# A nanobody against the helices of a CopG-domain protein

How does a binder grip a surface where charges and greasy side chains sit side by side? This site, on a ribbon-helix-helix CopG domain-containing protein from Euryarchaeota, is mostly helical and rich in glutamates, with leucine, isoleucine and valine among them. A nanobody had to cover the nonpolar patches without stranding the charges.

Target: MRHRIHANYIGDQMKAETITARVPEDLLREIEEIGEVEEIDRTEVVKRLLSSAAKHWKVERALQLLRDGKVTLRRAARIAEVTYVEMLDLSSQMDIAIKMEPEDVIKDLEG

Starting nanobody: QVQLVESGGGLVQPGRSLRLSCAASGYPIRFMDLAWYRQAPGKQRELVASITSDGTAKYADSVKGRFTISRDNGKNTVYLQMNSLKPEDTAVYYCNVRGFRYWGQGTQVTVSS

A model of the two together, with the target as the first chain:
Amino acid sequence: MRHRIHANYIGDQMKAETITARVPEDLLREIEEIGEVEEIDRTEVVKRLLSSAAKHWKVERALQLLRDGKVTLRRAARIAEVTYVEMLDLSSQMDIAIKMEPEDVIKDLEG
Amino acid sequence: QVQLVESGGGLVQPGRSLRLSCAASGYPIRFMDLAWYRQAPGKQRELVASITSDGTAKYADSVKGRFTISRDNGKNTVYLQMNSLKPEDTAVYYCNVRGFRYWGQGTQVTVSS
């Protein structure tokens, strides 16, 4: 068994799949450059870039739904996978009208 | 849509300093990893420095000890402090958020006698 930094239940039991894609040479060179500068291997660079891109898409979708009045702030936070406070900060920075949830109104009245 | 606007470039003599700024709008940077790249004429764009959301900075060997990347989440801005500038640092400098495909117009840095 390889050395242990932290005991984890072996990732082999989590669902993980391999994806394959052809990428332009300039993108591959960029991936390798990131790995050199940040001292991480190619696979880790790819994982981080995909995770960052996926997070961005979720946040942008949540913000669009908030602007359109289609979701509450709490639902937007779930879509974006951020905390309620983080989503509140996002909407405040983006100057978006907030759709108040009923429990938020009750808290204000009690306060 | 994220918009990134670089500023602070200019013409300076070797050995001098510049501080670049990257102002982000349309998106809070506190959740994001950011980087500075540069592109000299006739060369490919290269990674100069990166900073994670928790503040971990990494640098290309060519700039270690001379450049410092930093972030101010309250101002939604990323900085690149460039000290001991050399003619080899002449380039257009771009900031970028990890996972984004957008590049701004950049800011020109020219280091020349």

Residues are numbered sequentially along each chain, not by an antibody scheme. All structures and effects on binding were computed from a model of the interface, not measured. Each mutant was built on and compared with the reference, the best design up to that point.

## CDR1 and its partner loops

P28→W/S50→N left a much weaker predicted binder. In the reference, P28 lay against the target's L90 and S50 hydrogen-bonded to its E38. The mutant could not be placed reliably, and neither replacement can be singled out.

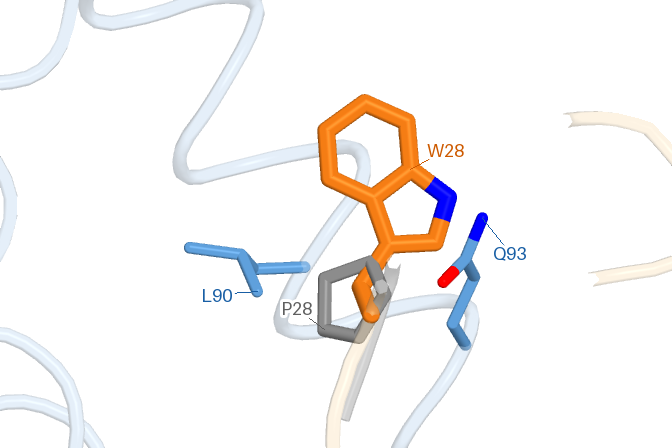
P28→W overlaid on the earlier pose near L90 and Q93, with the old side chain gray, the new one orange and target residues blue. The close-ups each come from a single predicted structure, whose polar contacts are dashed; the text goes by what most predictions agree on, which may be fewer bonds.

For P28→L, the computed verdict was unfavorable. Leucine reached the target's V82 and E86 as well as L90, and the binder's R30 and D33 gained salt bridges. But its F31 lost the target's E86 and L90, and its Y27 lost E60, so the longer side chain may have gained ground at its neighbors' expense.

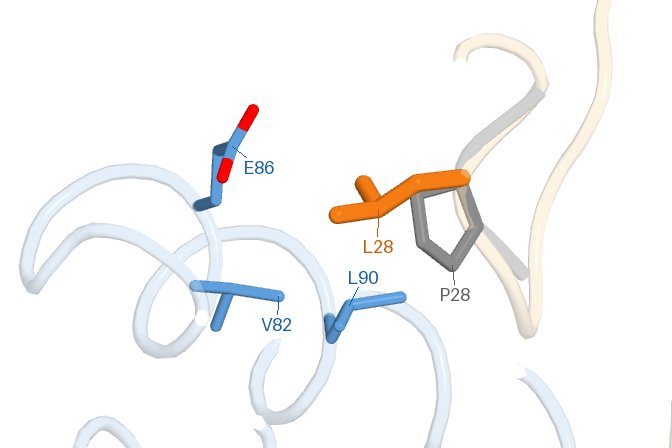
P28→L by the target's V82, E86 and L90, with the old binder overlaid on the new pose.

With F31→E/F100→D, predicted affinity fell sharply. F31 had rested on the target's E86 and L90, and F100 on its H56. No dependable pose emerged, plausibly because two nonpolar rings became acids facing an already acidic site.

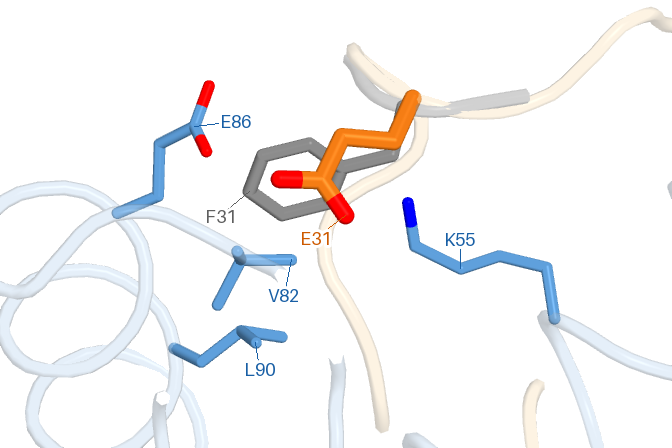
F31→E overlaid on the earlier pose near the target's K55, V82, E86 and L90.

## The acidic stretch and CDR3

After K58→L, the binder was expected to bind far more loosely. The lysine had leaned on the target's E38 and formed a salt bridge with E39. The mutant had no trustworthy pose, perhaps because a wholly nonpolar side chain suited those carboxylates poorly.

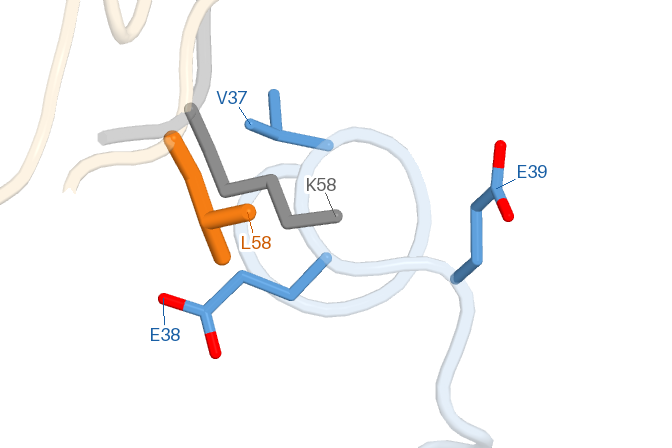
K58→L beside the target's V37, E38 and E39.

R98→L/F100→L brought essentially no change in predicted binding. R98 had touched the target's I34 and L49, paired with E38 and made a backbone hydrogen bond with S52; L98 kept only I34. L100 left the target's H56 and merely grazed E30. A new salt bridge from the binder's R30 to the target's E86 may have helped compensate, but the reference stayed unchanged.

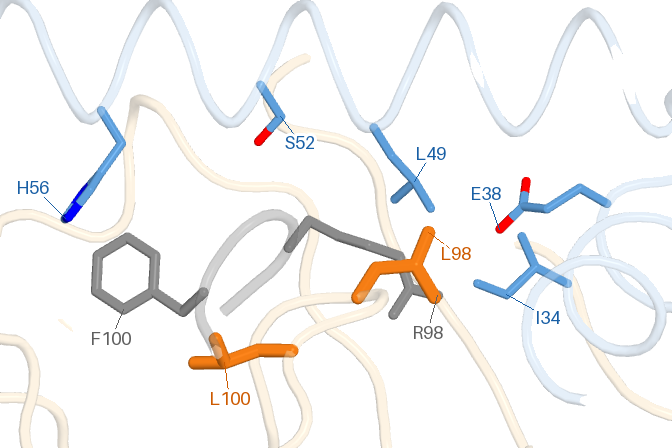
R98→L/F100→L among the target's I34, E38, L49, S52 and H56.

R98→S/G99→D made the modelled hold much looser, with no reliable pose. Serine was probably too short to cover the target's I34 as arginine had. Aspartate added bulk and charge where glycine had just brushed the target's L49, S52 and A53. Either could have been responsible.

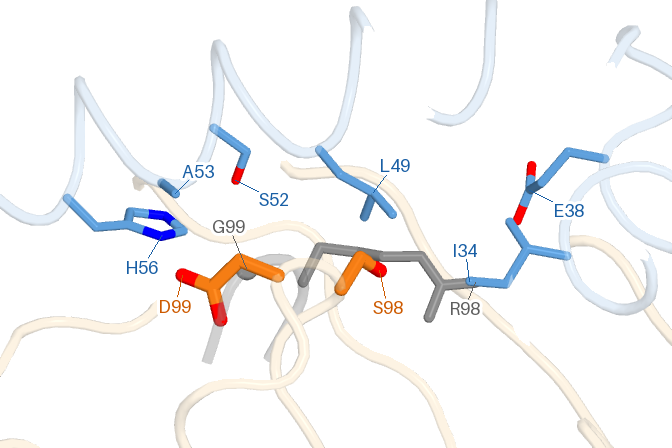
R98→S/G99→D near the target's I34, E38, L49, S52, A53 and H56.

## CDR1 against the central helix

P28→L/M32→Y gave a stronger predicted binder, which became the reference. L28 touched the target's E86 and L90. Where methionine had met only the target's H56, Y32 lay along S52, K55 and H56 and hydrogen-bonded to the H56 backbone. The binder's G26 and R30 also gained polar links to the target's Q93 and E86. Since P28→L alone had scored worse, the tyrosine evidently made the difference, at least alongside L28.

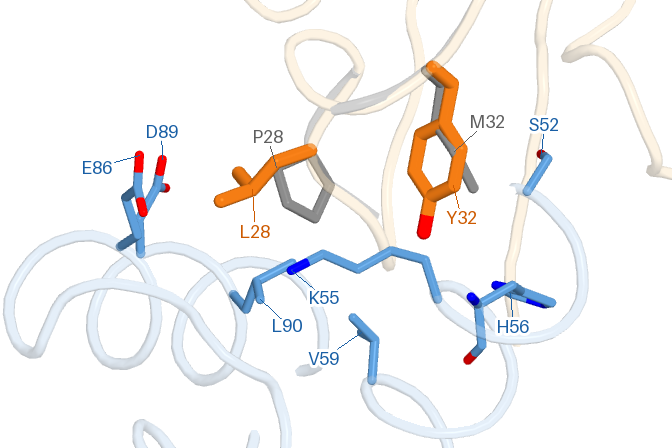
P28→L/M32→Y by the target's S52, K55, H56, E86 and L90, with the old binder overlaid on the new pose.

## Along CDR3

For R98→Y, the computed verdict was strongly unfavorable, and the pose became uncertain. Tyrosine could not reproduce arginine's salt bridge to the target's E38, and its rigid ring may have fitted badly beside I34 and L49.

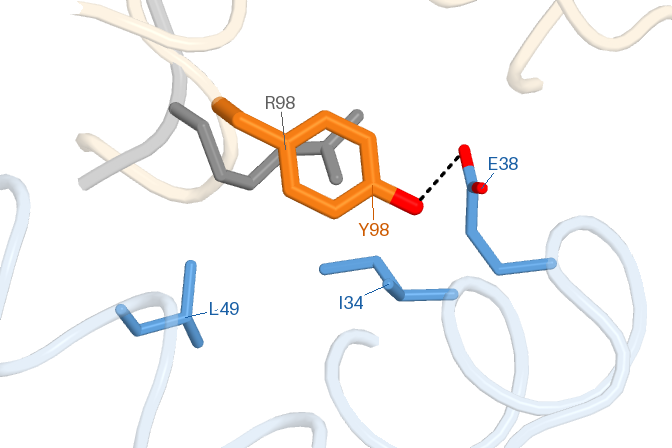
R98→Y beside the target's I34, E38 and L49.

With F100→W, predicted affinity dropped steeply. Phenylalanine had sat by the target's H56, and the mutant could not be placed with confidence. The larger indole may have needed more room than that helix face offered.

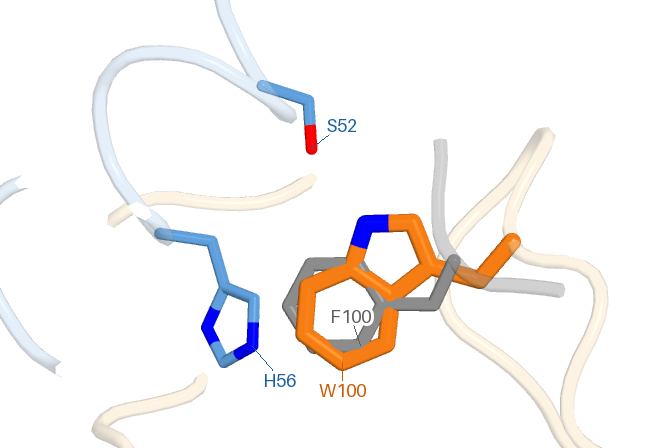
F100→W overlaid on the earlier pose near the target's S52 and H56.

After R101→Y, the binder was expected to bind much more loosely, and no credible pose remained. The replacement removed a salt bridge to the target's E30, suggesting that positive charge mattered here.

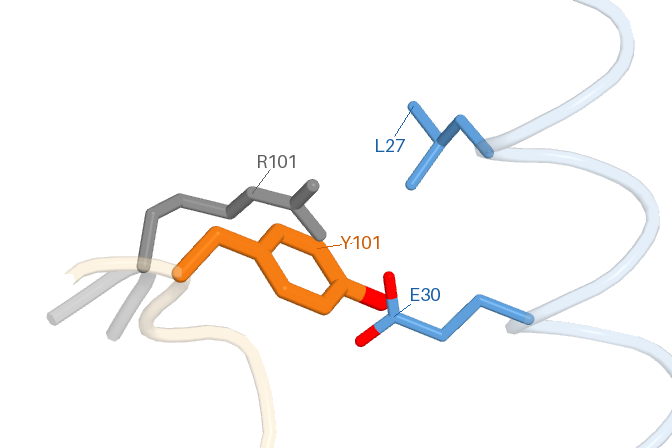
R101→Y overlaid on the earlier pose near the target's L27 and E30.

## The patch around the target's L90

Y27→F/L28→I made a far worse predicted binder, with no settled pose. Y27 had only skimmed the target's L90 and Q93, while L28 rested on E86 and L90. The lost hydroxyl and isoleucine's branch near the backbone were small changes whose effects could not be separated.

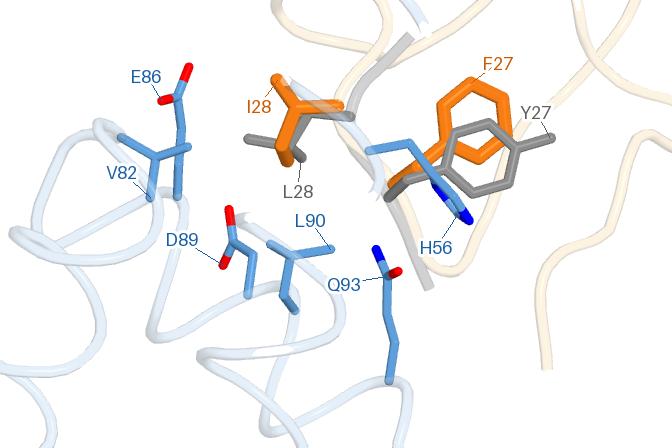
Y27→F/L28→I near the target's H56, V82, E86, L90 and Q93.

L28→F left the modelled hold far looser and the pose unresolved. A ring was probably too bulky for leucine's place against the target's E86 and L90, consistent with the earlier mutant carrying tryptophan there.

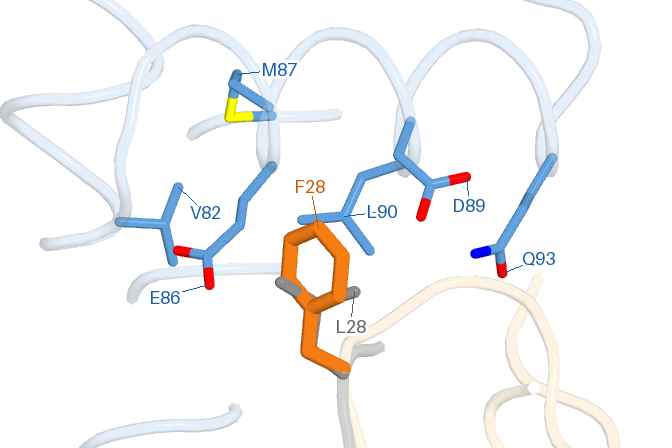
L28→F overlaid on the earlier pose near the target's V82, E86, D89 and L90.

## Around the target's I34, R48 and K55

R98→L produced a stronger predicted binder and was carried forward. Leucine gave up arginine's salt bridge to the target's E38 and its links to L49 and S52, but nestled against I34 and E38. Elsewhere, the binder's V2, Y27 and D33 gained the target's M94, H56 and R48, respectively. A compact aliphatic side chain may have let the whole binder seat better. Unlike the earlier L98 mutant, this one kept F100 and carried L28 and Y32.

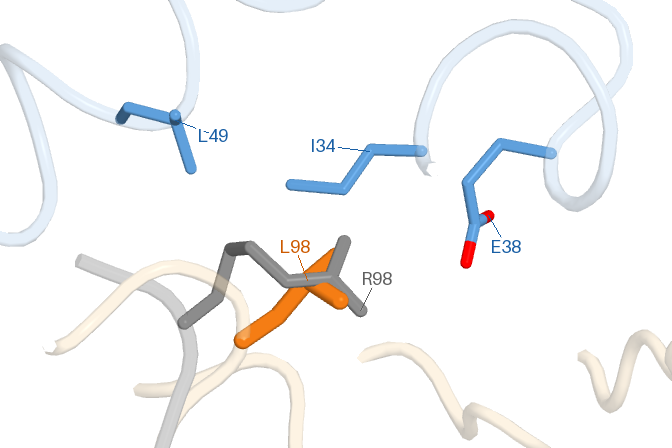
R98→L beside the target's I34, E38 and L49.

For F31→L/T52→R, the computed verdict was favorable, and both replacements entered the reference. F31 had touched the target's K55 and V82; L31 instead made a backbone hydrogen bond with K55, while the binder's L28 picked up V82. The binder's R52 lay against the target's R48, which threonine had scarcely reached, and its D33 lost the salt bridge to R48. With like charges now close together, the contacts did not readily explain the gain, and neither replacement was tested alone.

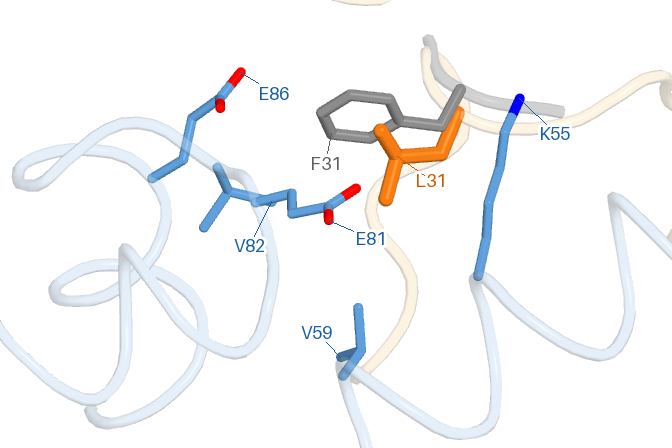
F31→L near the target's K55, V59, E81, V82 and E86.

## The target's E39 and H56

With K58→N, predicted affinity held, and the reference kept its lysine. Asparagine lost the salt bridge to the target's E39 but still touched V37 and E38, and the binder's R52 gained a salt bridge to E38. Set beside K58→L, this suggested that polarity mattered more than charge, although the backgrounds differed.

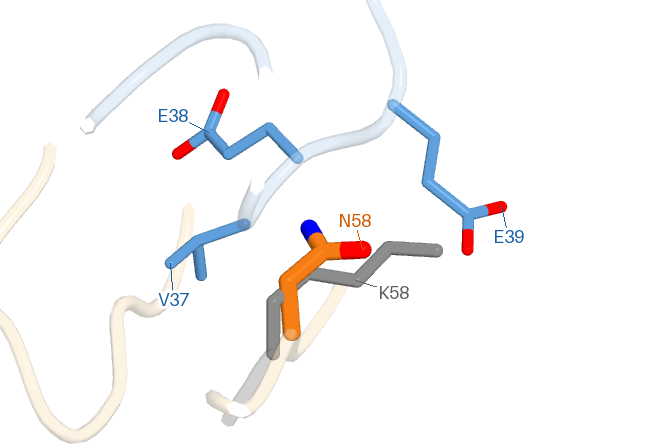
K58→N beside the target's V37, E38 and E39.

After Y27→F/F100→P, the binder was expected to bind more loosely. F27 left the target's H56 and only brushed L90 and Q93, while proline kept phenylalanine's contacts with S52 and H56. The binder's L28, L98 and R101 lost the target's V82, I34 and D26, respectively. These losses apparently outweighed new hydrogen bonds from its Y32 and L98, though either replacement could have caused them.

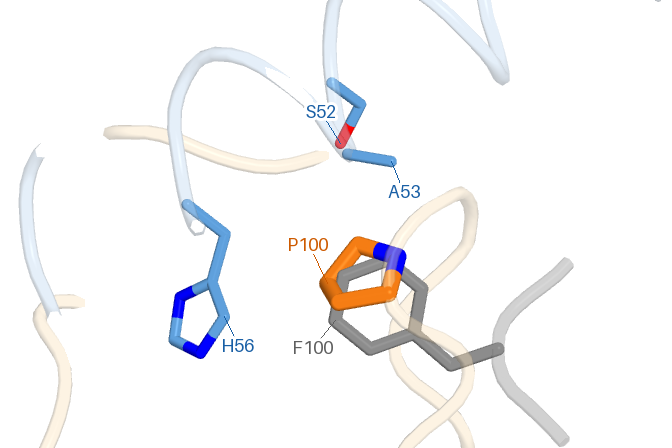
F100→P by the target's S52, A53 and H56, with the old binder overlaid on the new pose.

## The whole interface

The best design carried P28→L/F31→L/M32→Y/T52→R/R98→L. Its interface was modelled with confidence, and it was predicted to bind far better than the start.

Final nanobody: QVQLVESGGGLVQPGRSLRLSCAASGYLIRLYDLAWYRQAPGKQRELVASIRSDGTAKYADSVKGRFTISRDNGKNTVYLQMNSLKPEDTAVYYCNVLGFRYWGQGTQVTVSS

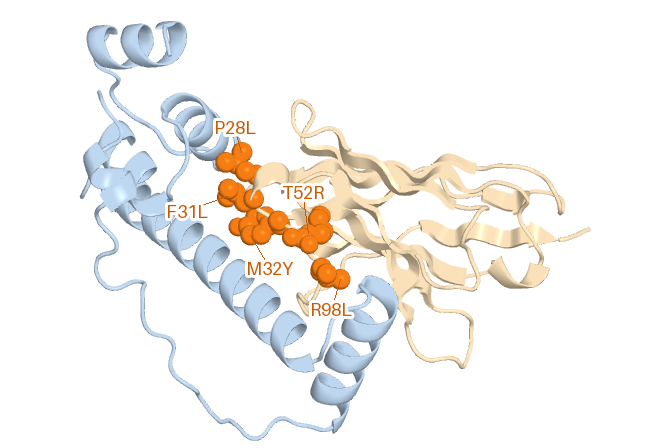
The final complex, with the target pale blue, the binder pale orange and side chains that differ from the start as orange spheres.

The predictions favored moderately sized nonpolar side chains on this target's greasy patches: the binder's L28 on V82 and L90, and its L98 and unchanged framework L47 on I34. L28 paid off only in company with Y32, which joined the binder's Y27 and F100 in an aromatic cluster around the target's H56. L31 and R52 were favored as a pair.

The target's acids were best met by polar or basic partners: the binder's R101 at D26 and E30, its R30 at E86, its S50 at E38, and its K58, or asparagine, near E38 and E39. Not every salt bridge was needed, as R98→L showed.

The predictions argued against rings at binder positions 28, 98 and 101, tryptophan at 100 and leucine at 58. Added acids and Y27→F also fared poorly, though they were only tested alongside other replacements.